# Shaping a nanobody against a TrkA family potassium uptake protein

A lone tyrosine is the only aromatic residue in the site considered here, a patch of helix and strand otherwise rich in leucine and arginine. The target is a TrkA family potassium uptake protein from the Terrabacteria group, possibly just one domain of it, and the binder is a 112-residue nanobody.

Target sequence: MSQSLYILVVGCGRLGAALANRLSQLGHSVVVVDINEAAFRALSSDFGGFQQVGDAAELSVLRQADIHRADALLAVTGEDTLNLMVAQVARMVFQVSYRYRLADSLWIFVAR

Starting nanobody: EVQLVESGGGLVQAGGSLRLSCVASGITISLEVLAWYRQPPGNERDWVATIVDDETYYADSVKGRFTVSRDNAKNTLYLQMNSLEPEDTATYYCWDLLYMIWGQGTLVTVSS

Co-folded model of the target and the binder:
Amino acid sequence: MSQSLYILVVGCGRLGAALANRLSQLGHSVVVVDINEAAFRALSSDFGGFQQVGDAAELSVLRQADIHRADALLAVTGEDTLNLMVAQVARMVFQVSYRYRLADSLWIFVAR
Amino acid sequence: EVQLVESGGGLVQAGGSLRLSCVASGITISLEVLAWYRQPPGNERDWVATIVDDETYYADSVKGRFTVSRDNAKNTLYLQMNSLEPEDTATYYCWDLLYMIWGQGTLVTVSS
């Protein structure tokens, strides 16, 4: 698996940071979005992606993260309602995509 | 080459138990985000359970009955399925998030 993907991780809590760190270690382009700048402390020192402070409930934040280019999006915040809203936006962006669930309200959308 | 190979499926009576295995090669299972999915006959794949950094997540339909775990020494993911019901009949798949790969599946049939 040598292809570099563009991956958007919404939420940088325990799960989101673990995912972002691993995806960056695999050589993917990762953008992590969290409303709380302090949450990015969970990212490893060798994290090679981008950090974006913002409220993912705002469409402009997802557009700044370039959601239309994303090969995958992970909606993994600690807020179930926010995850569902981000999942709906991702469904609209990834019209022909695979949808995978990680927990009750945690989702992955894959354009491929 | 990264591969996931499921095994342990079979025919079991309702109320019984099975343990499924997913042996990984080409990756170190302790560094991955892993999930079990199942595909009932004639239906889409449904999420069953996820393990990330020893935190586990379960679909409501399997909570209390199924346990996901891994053995790093054997590079193997497990799904312990107890109190099986006919509705658990499906092909069970192991999935790796970071490489976005599936195993070939193992069939579980629960008879009443």

All structures and changes in binding below come from computation, not from experiment. Residues are numbered sequentially along each chain rather than by an antibody scheme. Mutations are always in the nanobody, mainly in its variable loops (CDRs), and each design is built on and compared with the best design so far.

## Design 1: Val33 to Ala and Asp53 to Glu

The starting nanobody has no reliable placement on the target, so neither Val33 in CDR1 nor Asp53 in CDR2 has known contacts. What follows from shortening the first and lengthening the second?

Prediction: The design ranks higher, and both mutations are carried forward. The nanobody now settles on the target's helix, with Ala33 grazing Leu19 and Glu53 resting against Ala18. Less bulk at one position or more reach at the other may help, but their effects cannot be separated.

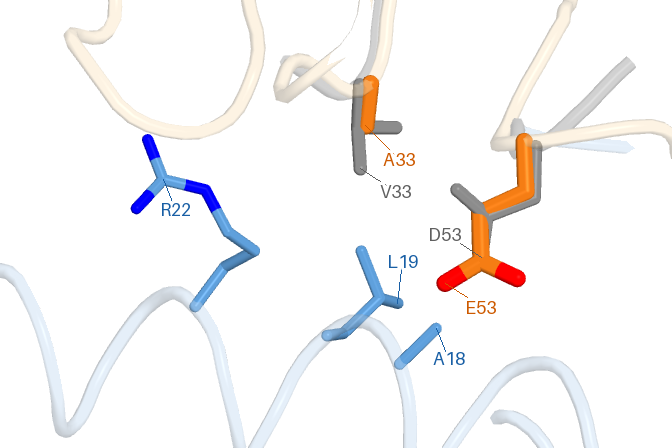
Val33 to Ala and Asp53 to Glu near target Ala18, Leu19 and Arg22, with old side chains in gray, new ones in orange and target residues in blue. These views use one predicted model apiece and draw its polar contacts as dashes; the description keeps to bonds found in a majority of the models.

## Design 2: Ala33 to Ser

Ala33 only brushes target Leu19. Does adding a hydroxyl here matter?

Prediction: It ranks lower, and alanine stays. The nanobody again lacks a dependable placement. A polar group may be unwelcome beside the leucine, though without a reliable structure this is conjecture.

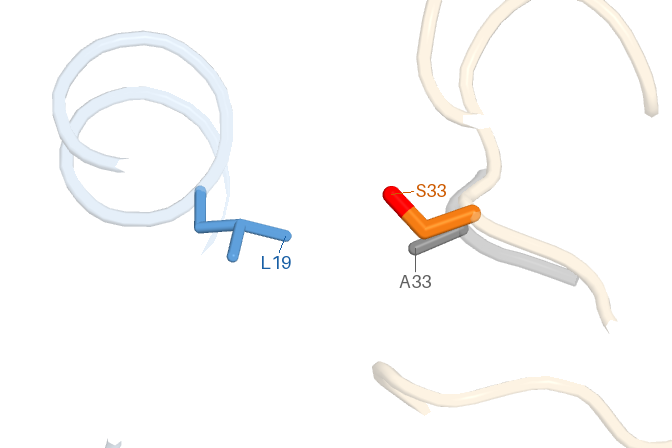
Ala33 to Ser beside target Leu19.

## Design 3: Leu31 to Tyr

Leu31 in CDR1 lies against target Arg22 and hydrogen-bonds to it through its own backbone. How does an aromatic ring compare?

Prediction: The ranking is essentially unchanged, so leucine is retained. Tyr31 still contacts Arg22 but loses the hydrogen bond, while the nanobody's Asp54 gains a salt bridge to target Arg14. These changes may offset each other.

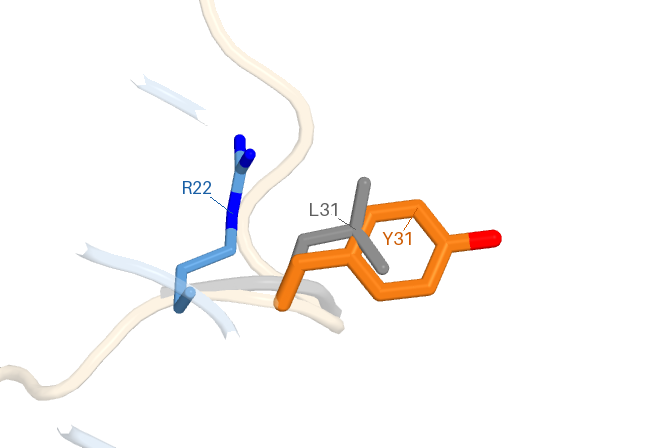
Leu31 to Tyr beside target Arg22.

## Design 4: Glu55 to Met

Glu55 in CDR2 lies along target Arg14 and forms a salt bridge with it. What happens with an uncharged, flexible side chain?

Prediction: This design is predicted to bind much more tightly and becomes the best design so far. Met55 touches both Arg14 and Leu15 of the target. The nanobody's Asp54 takes over the salt bridge, and its Tyr57 also reaches Leu15. The likely benefit is better cover for a hydrophobic leucine while the arginine keeps an acidic partner.

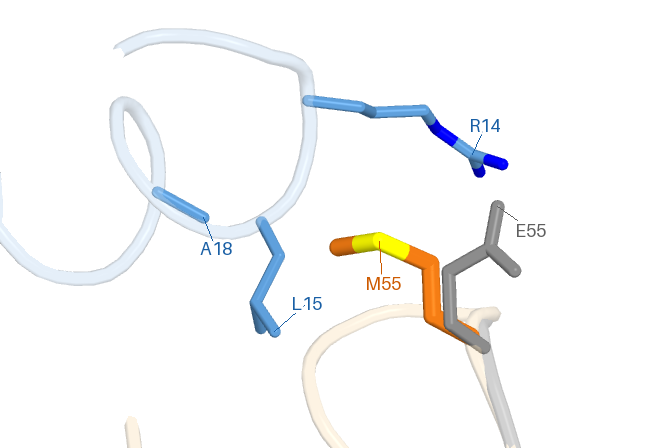
Glu55 to Met near target Arg14, Leu15 and Ala18.

## Design 5: Thr50 to Ser and Val52 to Thr

In CDR2, Thr50 contacts target Leu102 and hydrogen-bonds to its backbone, while Val52 sits against target Leu15 and Leu19. What if the first loses a methyl group and the second swaps one for a hydroxyl?

Prediction: The pair ranks far lower and is dropped. Ser50 preserves both interactions, but Thr52 keeps only Leu15. The nanobody's Asp54 gains packing against target Arg14, while its Glu53, Tyr57 and Trp95 lose target Ala18, Leu15 and Ile108, respectively. A hydroxyl among leucines could be costly, although this design alone cannot assign the cause.

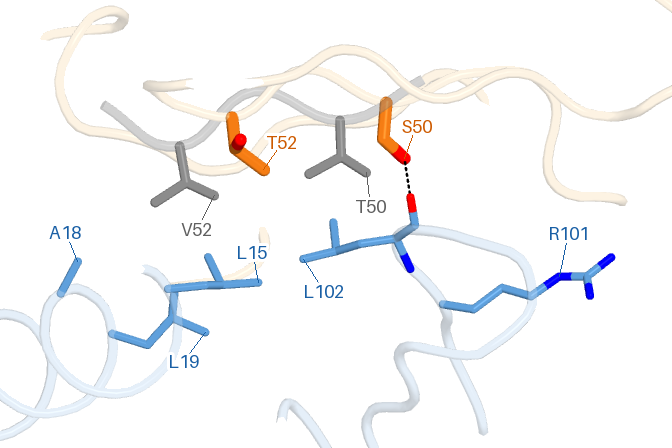
Thr50 to Ser and Val52 to Thr near target Leu15, Leu19 and Leu102.

## Design 6: Thr50 to Ser

Thr50 provides packing and a hydrogen bond at target Leu102. What does serine do when Val52 is left in place?

Prediction: The two designs rank about level, and threonine remains. Ser50 keeps both interactions. The nanobody's Trp47 gains contact with target Asp104, and its Leu97 loses target Leu19. The threonine methyl seems dispensable, which points to Val52 to Thr, alone or in combination, as the cost in design 5.

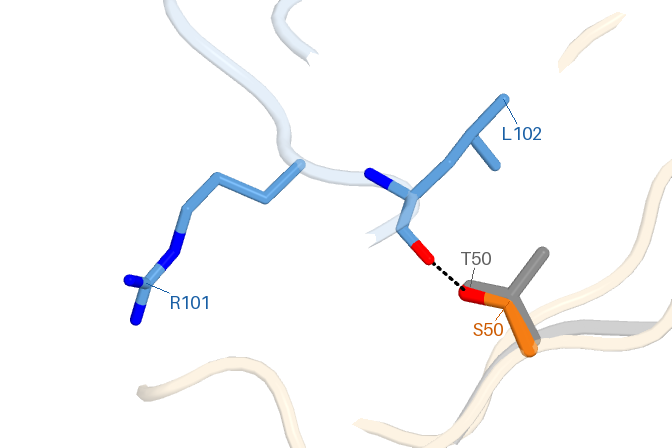
Thr50 to Ser near target Arg101 and Leu102.

## Design 7: Thr50 to Asn

Can an amide stand in for the Thr50 hydroxyl that bonds to the backbone of target Leu102?

Prediction: Binding is predicted to be much weaker, so the mutation is discarded. Asn50 touches Leu102 without the hydrogen bond, and the nanobody's Tyr57 and Leu97 lose target Leu106 and Leu19, respectively. Threonine and serine hold a hydroxyl at the same short reach, a geometry asparagine probably cannot reproduce.

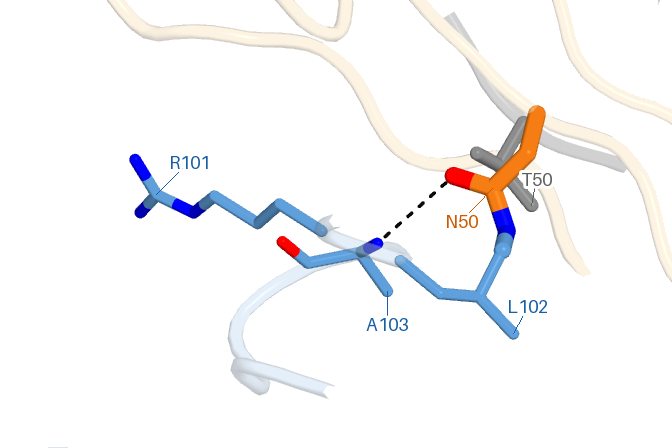
Thr50 to Asn near target Arg101, Leu102 and Ala103.

## Design 8: Leu97 to Trp

Leu97 in CDR3 sits among target Leu19, Leu102 and Ile108, between helix and strands. How does a much larger hydrophobic residue fare?

Prediction: It ranks far lower, and leucine is kept. Trp97 retains Leu102 and Ile108 but trades Leu19 for target Arg101. The nanobody's Tyr57, Trp95 and Met100 lose target Leu106, Ile108 and Tyr100, respectively. These scattered losses suggest that the rigid ring fits poorly and displaces its neighbors.

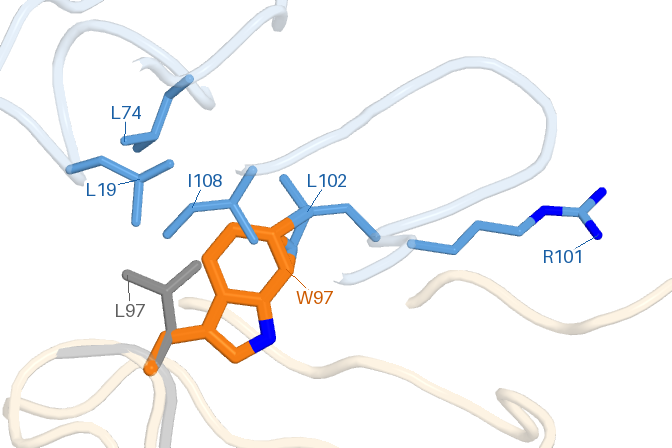
Leu97 to Trp among target Leu19, Arg101, Leu102 and Ile108.

## Design 9: Met55 to Glu and Tyr99 to Arg

Met55 covers target Arg14 and Leu15, and Tyr99 in CDR3 skims target Leu26. What is the effect of putting charges at both positions?

Prediction: Much weaker binding is expected, and neither mutation is kept. Glu55 takes the Arg14 salt bridge back from the nanobody's Asp54, and both it and Tyr57 lose target Leu15. Arg99 contacts Leu26 but brings a positive charge near target Arg22, against which the nanobody's Leu31 no longer packs. Undoing design 4 could explain the fall by itself, so any added cost from repulsion is uncertain.

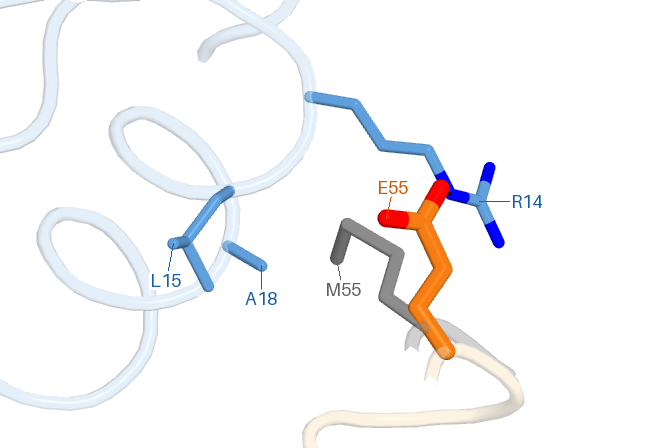
Met55 to Glu near target Arg14, Leu15 and Ala18.

## Design 10: Tyr57 to Glu

Tyr57 in CDR2 spans target Leu15, Ala103 and Leu106. Does an acid suit this spot?

Prediction: The design ranks far lower, leaving tyrosine in place. Glu57 holds only Ala103, and the nanobody's Glu53 leaves target Ala18. A carboxylate is probably a poor substitute for a broad ring on this nonpolar surface.

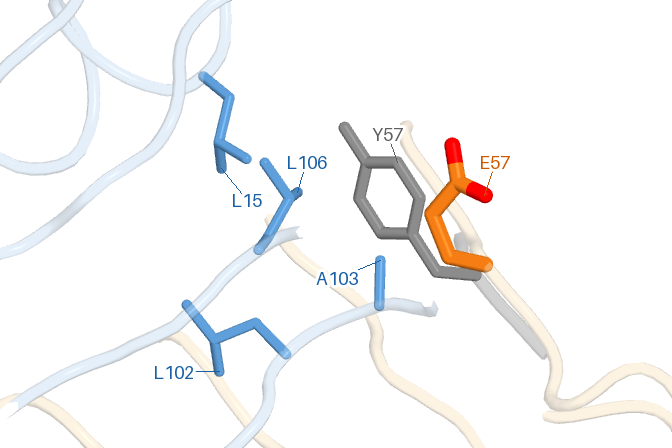
Tyr57 to Glu near target Leu15, Ala103 and Leu106.

## Design 11: Met100 to Leu

The nanobody's Met100, in CDR3, rests on the target's Tyr100 and Val110. What changes with a branched side chain of similar size?

Prediction: The ranking hardly moves, and methionine stays. Leu100 keeps Val110 but not the target tyrosine, and the nanobody's Tyr57 loses target Leu106. Either hydrophobic residue appears adequate here.

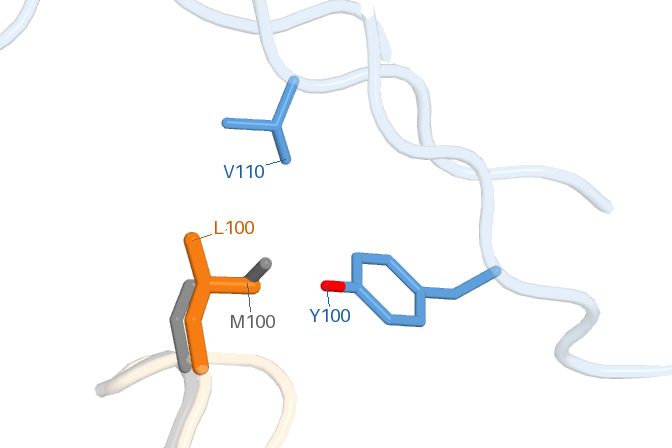
Met100 to Leu beside target Tyr100 and Val110.

## Design 12: Leu98 to Tyr

Leu98 in CDR3 lies against Arg22, Leu23 and Leu26 on the target's helix. What does a larger, aromatic side chain do here?

Prediction: Tighter binding is predicted, making this the best design so far. Tyr98 keeps those contacts and extends to target Leu19, which the nanobody's Leu97 gives up. The ring probably covers the leucines and the arginine's hydrocarbon stem more fully.

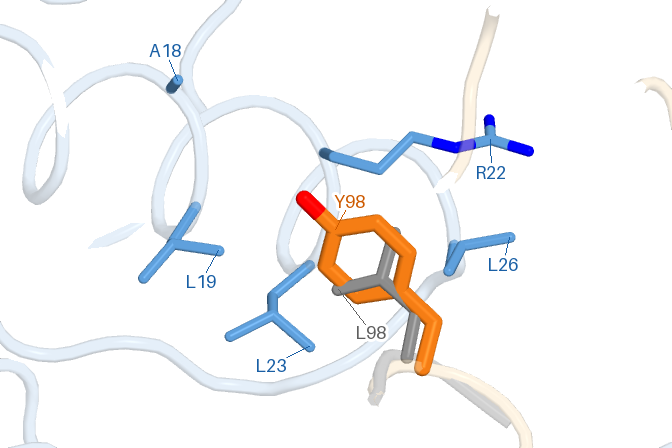
Leu98 to Tyr against target Leu19, Arg22, Leu23 and Leu26.

## Design 13: Thr50 to Ile and Met55 to Glu

Thr50 bonds to the backbone of target Leu102, and Met55 lies across target Arg14 and Leu15. What if the first becomes nonpolar and the second acidic?

Prediction: The combination ranks far lower and is set aside. The nanobody shifts, leaving Ile50 without a stable contact and Glu55 with only a salt bridge to Arg14. Its Tyr37 loses a hydrogen bond to the backbone of target Arg101, and its Leu31 and Glu53 lose packing against target Arg22 and Ala18. The missing hydroxyl may contribute, but Glu55 is already unfavorable, so isoleucine's share is unknown.

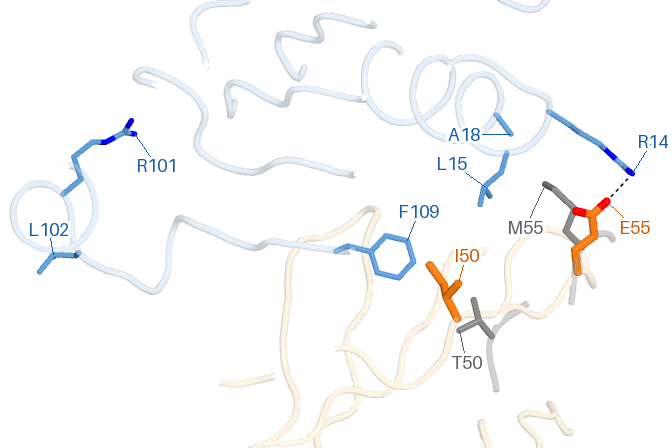
Thr50 to Ile and Met55 to Glu near target Arg14, Leu15, Arg101 and Leu102.

## Design 14: Tyr98 to Val

Tyr98 stretches over target Leu19, Arg22, Leu23 and Leu26. How does a compact, branched residue compare?

Prediction: Valine is predicted to bind much more weakly, so tyrosine remains. Val98 misses Leu19, and the nanobody's Leu31 loses its hydrogen bond to Arg22. Its Leu97 and Tyr99 pick up target Leu19 and Leu26, but apparently cannot make up for the ring.

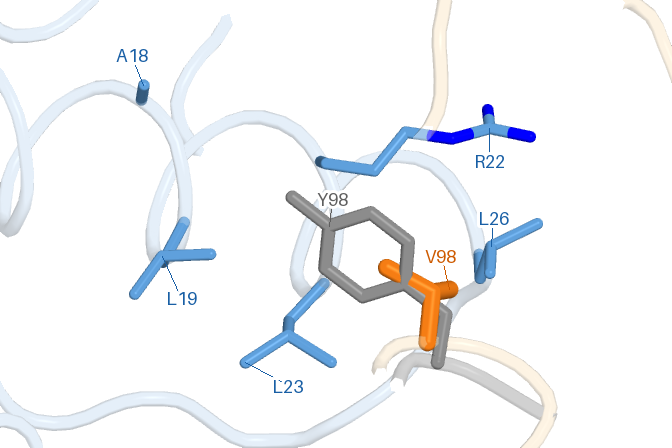
Tyr98 to Val against target Leu19, Arg22, Leu23 and Leu26.

## Design 15: Trp95 to Tyr

Trp95 in CDR3 leans on target Tyr100 and Ile108. What happens with a smaller aromatic ring?

Prediction: The design ranks lower, and tryptophan is retained. Tyr95 only grazes both partners. The nanobody's Met100 trades target Tyr100 for target Leu5, and its Val52 gains target Leu19. The wider indole ring probably fills the space over the strands better.

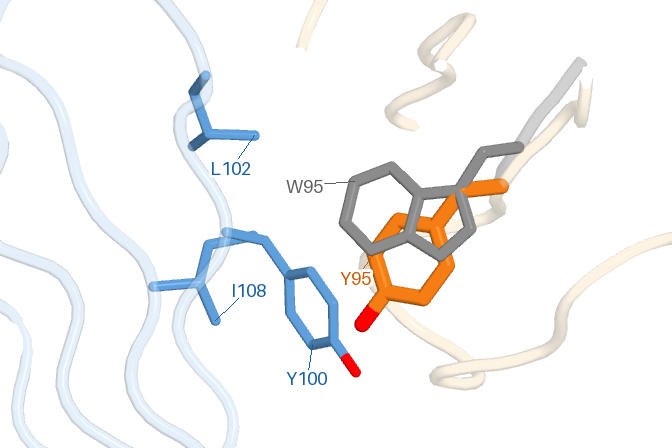
Trp95 to Tyr near target Tyr100, Leu102 and Ile108.

## Design 16: Leu97 to Thr

Leu97 now contacts target Leu102 and Ile108. What does a shorter, partly polar residue do there?

Prediction: Predicted binding is far weaker, and leucine stays. Thr97 touches the same residues, so the contacts do not explain the drop. Looser filling or a buried hydroxyl might. Together with the tryptophan result, this suggests a need for a medium-sized nonpolar side chain.

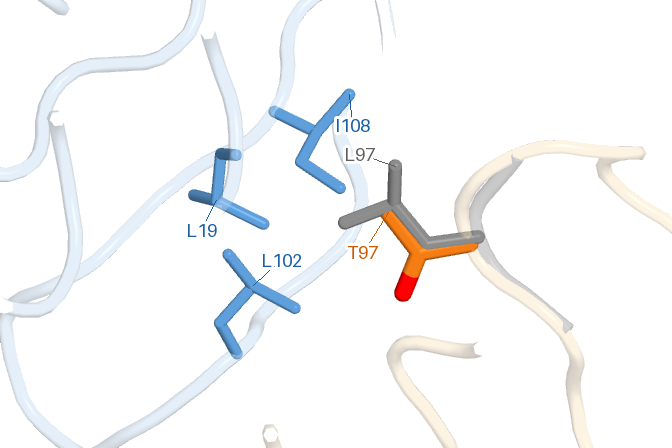
Leu97 to Thr near target Leu19, Leu102 and Ile108.

## Design 17: Tyr98 to Ala

Tyr98 covers the target helix from Leu19 to Leu26. What follows from trimming it to a methyl group?

Prediction: It ranks lower and is not kept. Ala98 makes only glancing contact with Arg22, Leu23 and Leu26. The nanobody's Leu31 loses its hydrogen bond to Arg22 and its Met100 leaves target Val110, while its Val52 and Tyr99 gain target Leu19 and Leu26. Lost coverage is the likely cost, though the contacts do not show why alanine suffers less than valine.

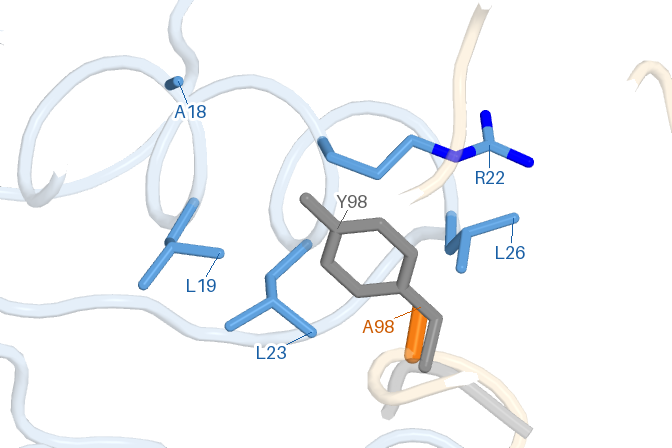
Tyr98 to Ala against target Leu19, Arg22, Leu23 and Leu26.

## The best design overall

Design 12 is the best overall, carrying Val33 to Ala, Asp53 to Glu, Glu55 to Met and Leu98 to Tyr. It ranks far higher than the starting nanobody, and its interface is predicted with confidence.

Final nanobody: EVQLVESGGGLVQAGGSLRLSCVASGITISLEALAWYRQPPGNERDWVATIVEDMTYYADSVKGRFTVSRDNAKNTLYLQMNSLEPEDTATYYCWDLYYMIWGQGTLVTVSS

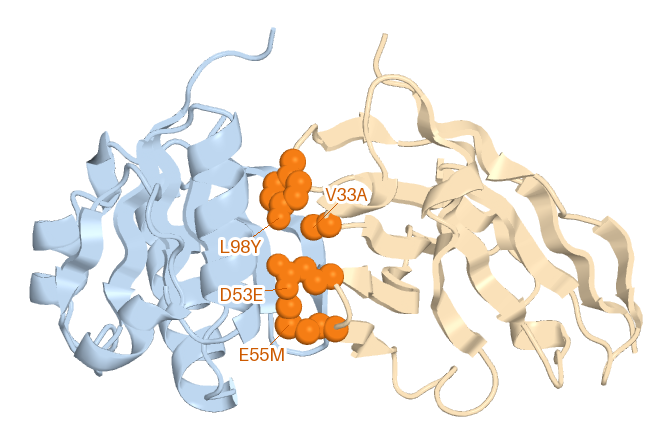
The final complex, with the target in pale blue, the nanobody in pale orange and side chains that differ from the start as orange spheres.

## What this target wants from a binder

Along the target's helix, the predictions favor hydrophobic cover with acids beside the arginines. The nanobody's Val52, Met55 and Tyr57 gather around target Leu15, and its Tyr98 spreads from target Leu19 to Leu26. Its Asp54 and Glu32 pair with target Arg14 and Arg22, although neither acid is tested by mutation.

On the strands, they favor a short hydroxyl side chain at nanobody position 50 to bond with the backbone of target Leu102, leucine at 97 against target Leu102 and Ile108, and tryptophan at 95 over target Tyr100 and Ile108. The nanobody's framework residues Tyr37 and Trp47, also untested, add hydrogen bonds to the target backbone. Nanobody position 31 tolerates leucine or tyrosine, and position 100 methionine or leucine.

The predictions disfavor acids at nanobody positions 55 and 57, even where a salt bridge forms, as well as serine at 33, asparagine at 50 and probably threonine at 52. They also weigh against smaller residues at 95 and 98, and against either a bulky ring or a small polar side chain at 97.